Side-chain preferences of a nanobody directed at a DUF2249 domain

The surface that the nanobody covers lies where a helix meets the edge of a beta sheet in the target, a bacterial DUF2249 domain-containing protein. It mixes aliphatic, aromatic and charged side chains. All structures and changes in binding described here are computed predictions, and none has been confirmed by measurement.

Target sequence: MSSNPNASNNEPTPVDLRPLAPPQRHATVFAALDALETGGTFVLINDHAPLPLLRRIEETWPDAFRIEFLRDGPEVWQVAIERTA

Starting nanobody sequence: QVQLVESGGGVVQPGRSLRLSCAASGFIFSIYDMGWYRQAPGKQRELVASIRSLTGRTNYADSVKGRFTISRDNSKNTMYLQMNSLKPEDTAVYYCAKLGGLFHGEPDYWGQGTQVTVSS

This is the structural model for those sequences.
Amino acid sequence: MSSNPNASNNEPTPVDLRPLAPPQRHATVFAALDALETGGTFVLINDHAPLPLLRRIEETWPDAFRIEFLRDGPEVWQVAIERTA
Amino acid sequence: QVQLVESGGGVVQPGRSLRLSCAASGFIFSIYDMGWYRQAPGKQRELVASIRSLTGRTNYADSVKGRFTISRDNSKNTMYLQMNSLKPEDTAVYYCAKLGGLFHGEPDYWGQGTQVTVSS
């Protein structure tokens, strides 16, 4: 759909994971999250629900991130991951 | 349309048990955290228990720890609250809630509620 003119100027550019092989998808996201400042948001695009990745995030950093599905399929998944602590 | 339908409420004597169910539809149940809230007359709605979708980790209000157990069955799109050793202070309308985000999510959709009354 069209770009949202009401979107926040702080909206990050999504990182499209679909061209990456699976090990690189996890590595890319974990490196980005490790570097993320409190209050910052990382957004990814994937071709399926990245549930193992999201589960590992919660296990690795309990209560440090808030996760929102901006798109929840069926073909395109867009996930926002905000550092809250 | 997100729909949450609670059931299982009723009037019971202190010390008895009830099991609440929340049938969910209109969203991908298996990827969202869920919670039970309650509201007694004249009080604010309060969290009773929550359950995370991805890890199954649970959280409970201090007042219900050891007595209540939250669970979910993703194959049935249903969340449950087993309430044991009920006390008069558990009397409230109990609400099923879908949480809007994972980890620190706030309720974004509510059911209509089911009344639980604990009295002799």

Residues are numbered sequentially along each chain, not by an antibody scheme. In the starting binder, I28, I31 and Y32 of CDR1 lie around target F69 and W77. R52, L54 and R57 of CDR2 face the target's helix, while L102, F103 and H104 of CDR3 follow its sheet edge and a neighbouring loop. Each trial edits the best design so far and is compared with it.

Trial 1 makes the edits I31->V, L54->K and T55->N. The predicted change in binding is a large decrease. Binder I31 originally rests on target L51, F69 and W77, binder L54 meets target L51 and L54, and binder T55 only grazes the helix. The variant cannot be placed reliably, so its contacts are unknown. Shortening one hydrophobic side chain and charging another may both contribute, and the edits are dropped.

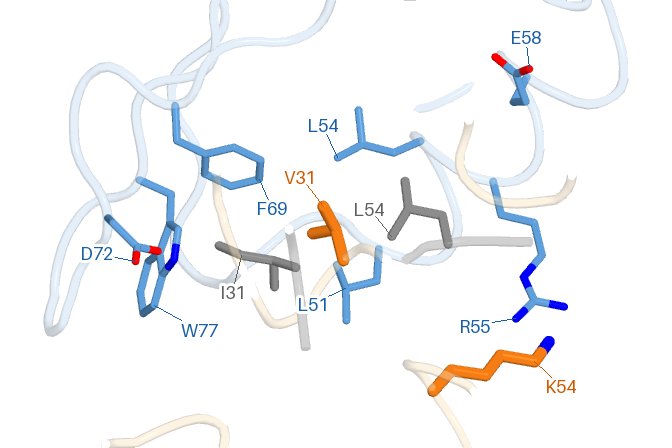
Binder edits I31->V and L54->K near target L51, L54, F69 and W77, with old side chains in gray, new ones in orange and target residues in blue. Throughout, dashed lines are the polar contacts of just the one model drawn; the discussion ignores those that don't recur across predictions.

Trial 2 introduces G100->D and H104->L. With these applied, binding is expected to be greatly enhanced. Where glycine only brushed target E68, binder D100 forms a salt bridge with target R66 and a main-chain hydrogen bond with target F69, despite lying against the like-charged E68. Binder L104 gives up the histidine's hydrogen bond to the backbone of target D63 and makes only light contact. The aspartate seems the likelier source of the gain, although this trial cannot separate the edits. Both are carried forward.

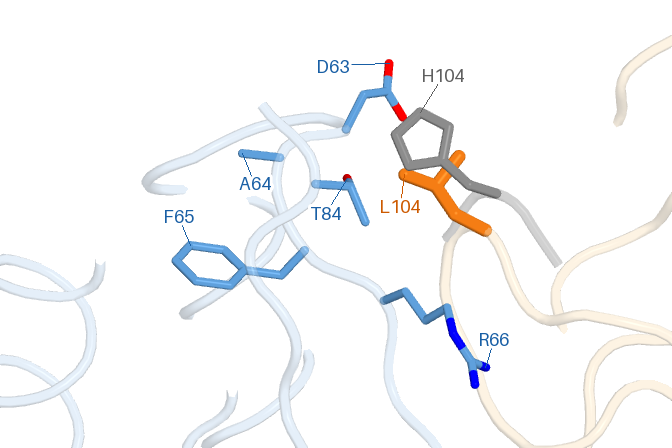
Binder edit H104->L beside target D63, F65, R66 and T84.

Trial 3 combines I31->L, R52->K and D100->R. Modelled binding moves sharply downward relative to the best design so far. Binder L31 keeps the same hydrophobic partners, and binder K52 preserves the salt bridges to target E58 and D63. Binder R100 still touches target E68 but loses the links to target R66 and F69. Charge reversal near an arginine is a plausible cause, and the variant is set aside.

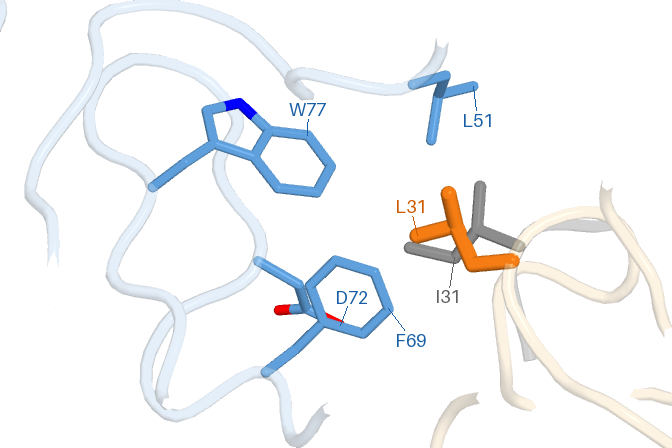
Binder edit I31->L among target L51, F69, D72 and W77.

Trial 4 pairs I28->T with F103->L. Per the model, the pair probably lowers affinity a great deal. Before the edits, binder I28 leans on target W77, and binder F103 covers target L54, E58 and I67. Both replacements remove hydrophobic surface, which may explain the loss, but no dependable structure emerges to show it. The trial 2 design stands.

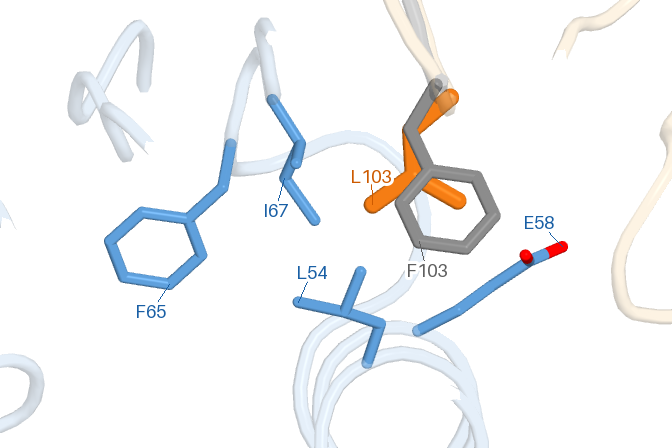
Binder edit F103->L near target L54, E58, F65 and I67.

Trial 5 tests Y32->F and D100->N. The computed result is a large decrease in binding. Binder F32 stays against target F69 but lacks the hydroxyl that bonded to target D72. Binder N100, similar in shape to aspartate but neutral, loses the salt bridge to target R66 and the backbone bond to target F69. Either loss of polar contact could matter, and neither edit is kept.

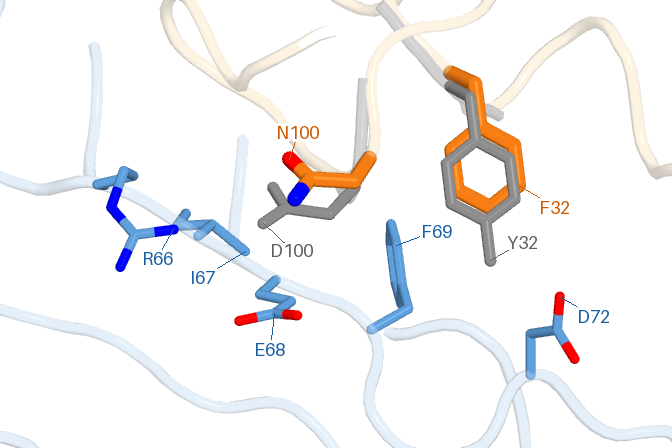
Binder edits D100->N and Y32->F alongside target R66, E68, F69 and D72.

Trial 6 brings together I28->T, L102->P and F103->L. With all three applied, predicted binding is enhanced. Binder T28 has no lasting contact. Binder P102 sits on target I67 and F69, and the main-chain hydrogen bond with target I67 passes from binder position 102 to L103, consistent with proline having no amide hydrogen to donate. Binder L104 and E106 also pick up contacts with target R66.

Only the proline distinguishes this variant from that of trial 4, so it accounts for the difference between them, perhaps by fixing CDR3 in a shape that suits the sheet edge. All three edits are carried forward.

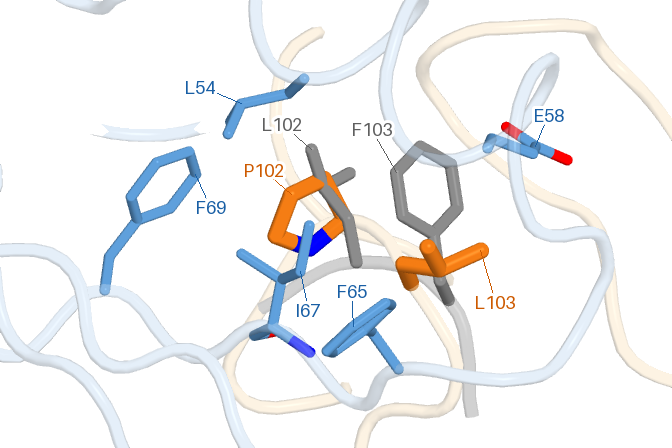
Binder edits F103->L and L102->P near target E58, F65, I67 and F69.

Trial 7 applies L54->Q, D100->L and E106->A. Against the best design so far, modelled binding falls steeply. The edits put a polar group where binder L54 met target L51, L54 and R55, and they remove the binder's acidic side chains beside target R66. Either change could be costly, but the new arrangement is too uncertain to tell, and the edits are discarded.

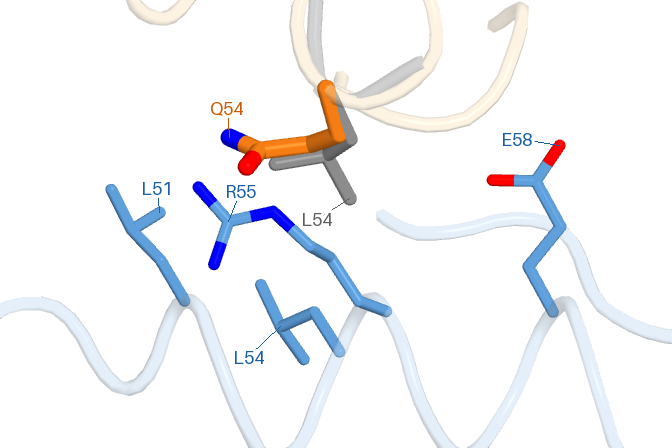
Binder edit L54->Q, with the variant laid onto the earlier design's pose, near target L51, L54, R55 and E58.

Trial 8 makes I31->N and D100->G. The model suggests that these greatly lower affinity. Binder N31 only skims target L51 and F69 and no longer reaches target W77, as might be expected of a polar amide on an oily patch. Binder G100 keeps the backbone bond to target F69 but cannot pair with target R66. Binder E106 takes up that salt bridge, apparently without making good the losses. Neither edit is retained.

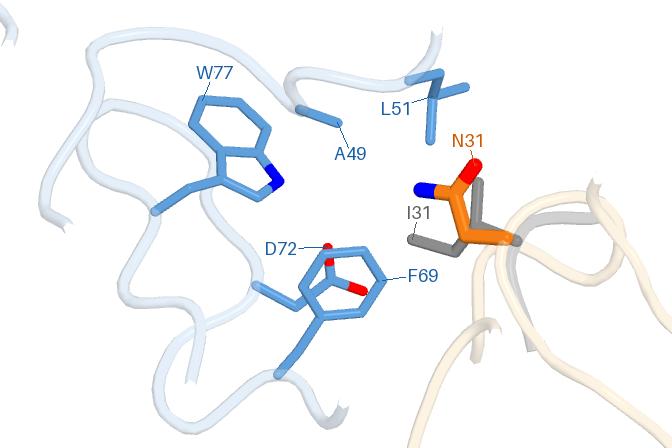
Binder edit I31->N among target A49, L51, F69, D72 and W77.

Trial 9 couples I31->M with T55->R. The prediction is a large decrease in binding. Flexible methionine replaces the branched isoleucine on target L51, F69 and W77, and a long, positive arginine replaces a threonine at the margin of target E58. Although both look chemically reasonable, no reliable complex is obtained, so the contacts leave the result unexplained. The trial 6 design remains in place.

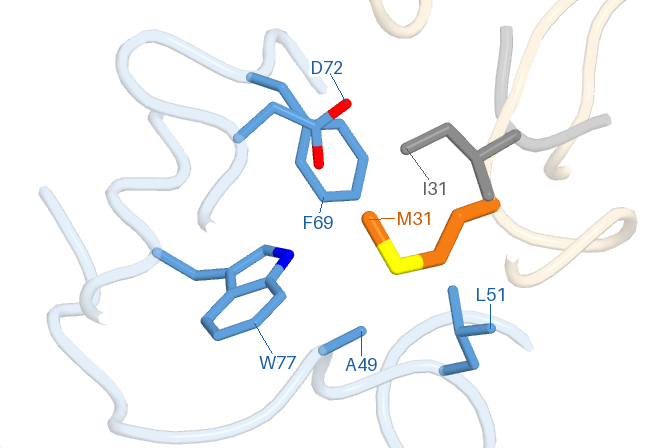
Binder edit I31->M near target L51, F69 and W77.

Trial 10 tests D100->I alone. With this edit applied, binding is expected to be much reduced. The aspartate paired with target R66 and lay against target E68, whereas the variant has no well-defined position on the target. Isoleucine presumably fails because it brings a bulky, uncharged group to a charged surface. The aspartate stays.

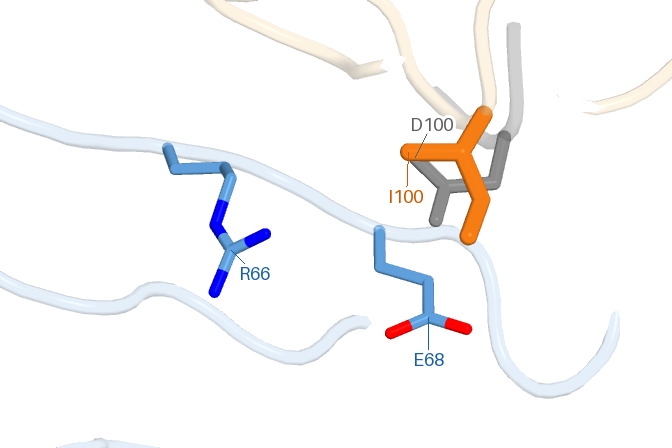
Binder edit D100->I beside target R66 and E68.

Trial 11 makes the single edit P102->V. Modelled binding moves far below that of the best design so far. The proline rested on target I67 and F69, and although valine is similarly small and nonpolar, its placement cannot be resolved. Together with the poor showing of leucine here in trial 4, this suggests that the present loop depends on proline's backbone constraint. The edit is dropped.

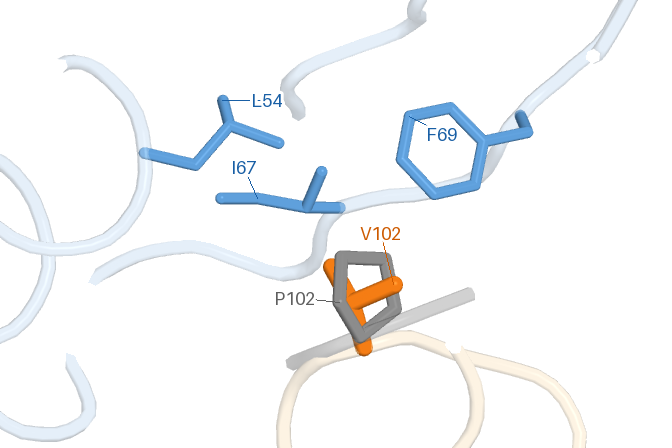
Binder edit P102->V near target L54, I67 and F69.

Trial 12 makes the single edit R52->S. Per the model, it probably boosts affinity. Binder R52 formed salt bridges with target E58 and D63, while the serine makes no persistent contact. However, binder R57 regains a salt bridge with target E58 that it lost in trial 6. One reading is that the neighbouring arginines competed for the same acidic patch, and a small residue leaves R57 room to settle. The edit is carried forward.

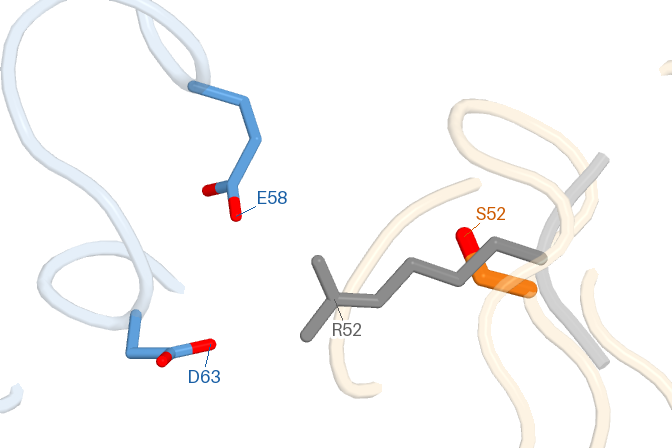
Binder edit R52->S opposite target E58 and D63.

Trial 13 combines I31->V, G101->L and L103->T. The computed change is a large loss of binding. The edits trim the side chain on target F69 and W77, add bulk where glycine passed close to the target strand, and put a smaller, polar residue against target E58 and I67. Without a trustworthy structure, the loss cannot be assigned among them, and none is kept.

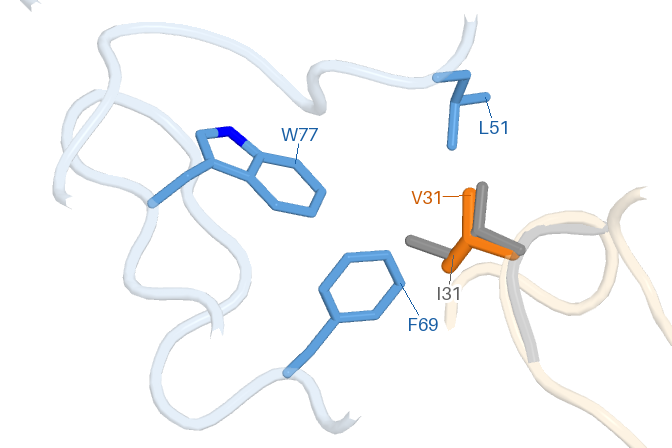
Binder edit I31->V, with the variant laid onto the earlier design's pose, near target L51, F69 and W77.

Trial 14 introduces L103->W. With it applied, predicted binding is strongly reduced. The leucine fitted against target E58 and I67 while its backbone bonded to the latter. The variant's contacts are uncertain, but an indole ring may be too large for this space between helix and strand. Leucine is retained.

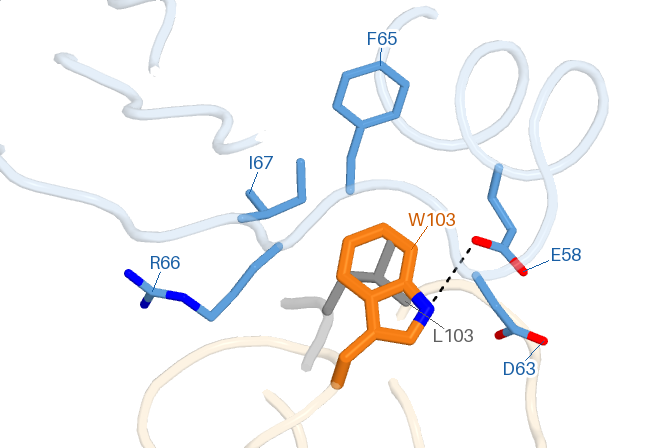
Binder edit L103->W among target E58, F65, R66 and I67.

Trial 15 tests D100->G by itself. Relative to the best design so far, modelled binding drops sharply. The backbone bond with target F69 survives, but the salt bridge to target R66 and the packing against target E68 disappear, and binder E106 no longer rests on R66. This implies that the aspartate side chain matters beyond the backbone pairing, and the edit is not adopted.

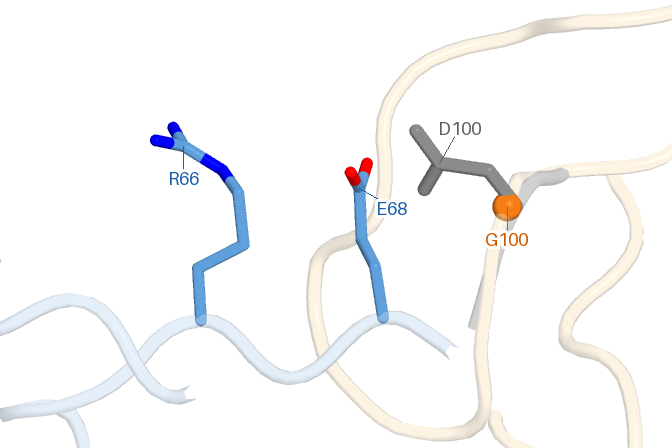
Binder edit D100->G beside target R66 and E68.

Trial 16 applies L54->I, D100->N and G101->E. According to the model, they probably lower affinity by a wide margin. They reshape the side chain against target L54 and R55, neutralize the partner of target R66, and add an acid near target E68. The complex is poorly defined, so any of these may contribute, and all are discarded.

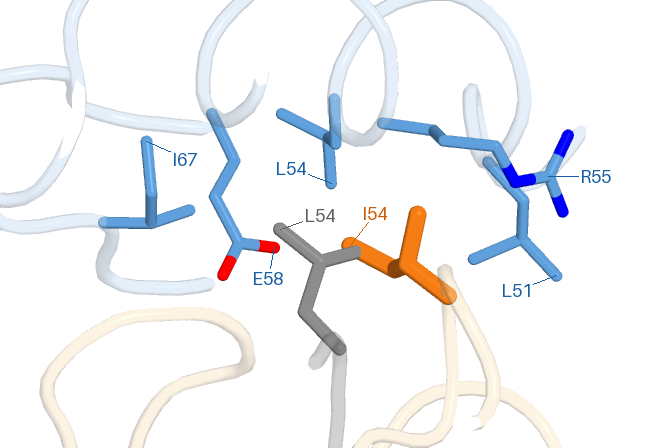
Binder edit L54->I near target L51, L54, R55 and E58.

The best design overall is that of trial 12, which carries I28->T, R52->S, G100->D, L102->P, F103->L and H104->L. Its interface is modelled with confidence, and it is predicted to bind far better than the starting nanobody.

Final sequence: QVQLVESGGGVVQPGRSLRLSCAASGFTFSIYDMGWYRQAPGKQRELVASISSLTGRTNYADSVKGRFTISRDNSKNTMYLQMNSLKPEDTAVYYCAKLDGPLLGEPDYWGQGTQVTVSS

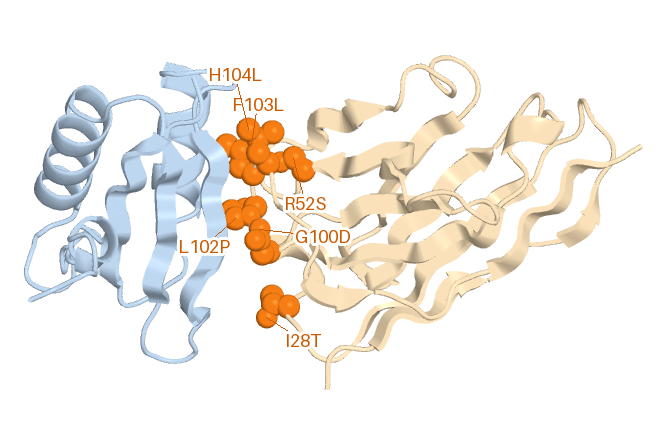
The whole final complex, with the target in pale blue, the binder in pale orange and the side chains that differ from the start as orange spheres.

The predictions favor a binder whose CDR3 pairs with the backbone of target I67 and F69 while presenting acid to target R66. Aspartate at binder position 100 is the best-supported preference, since every variant that replaces it fares much worse, and binder E106 joins it at the same arginine. Proline at binder position 102 and leucine at 103 are favored together, with valine at the former and tryptophan at the latter to be avoided.

Elsewhere, the predictions favor keeping binder I31 on target F69 and W77, binder Y32 with its hydroxyl at target D72, and binder L54 on the helix, although these positions are only ever edited alongside others. The acidic patch at target E58 and D63 appears best served by binder R57 with a small, neutral residue at position 52, so crowding it with a second arginine is best avoided.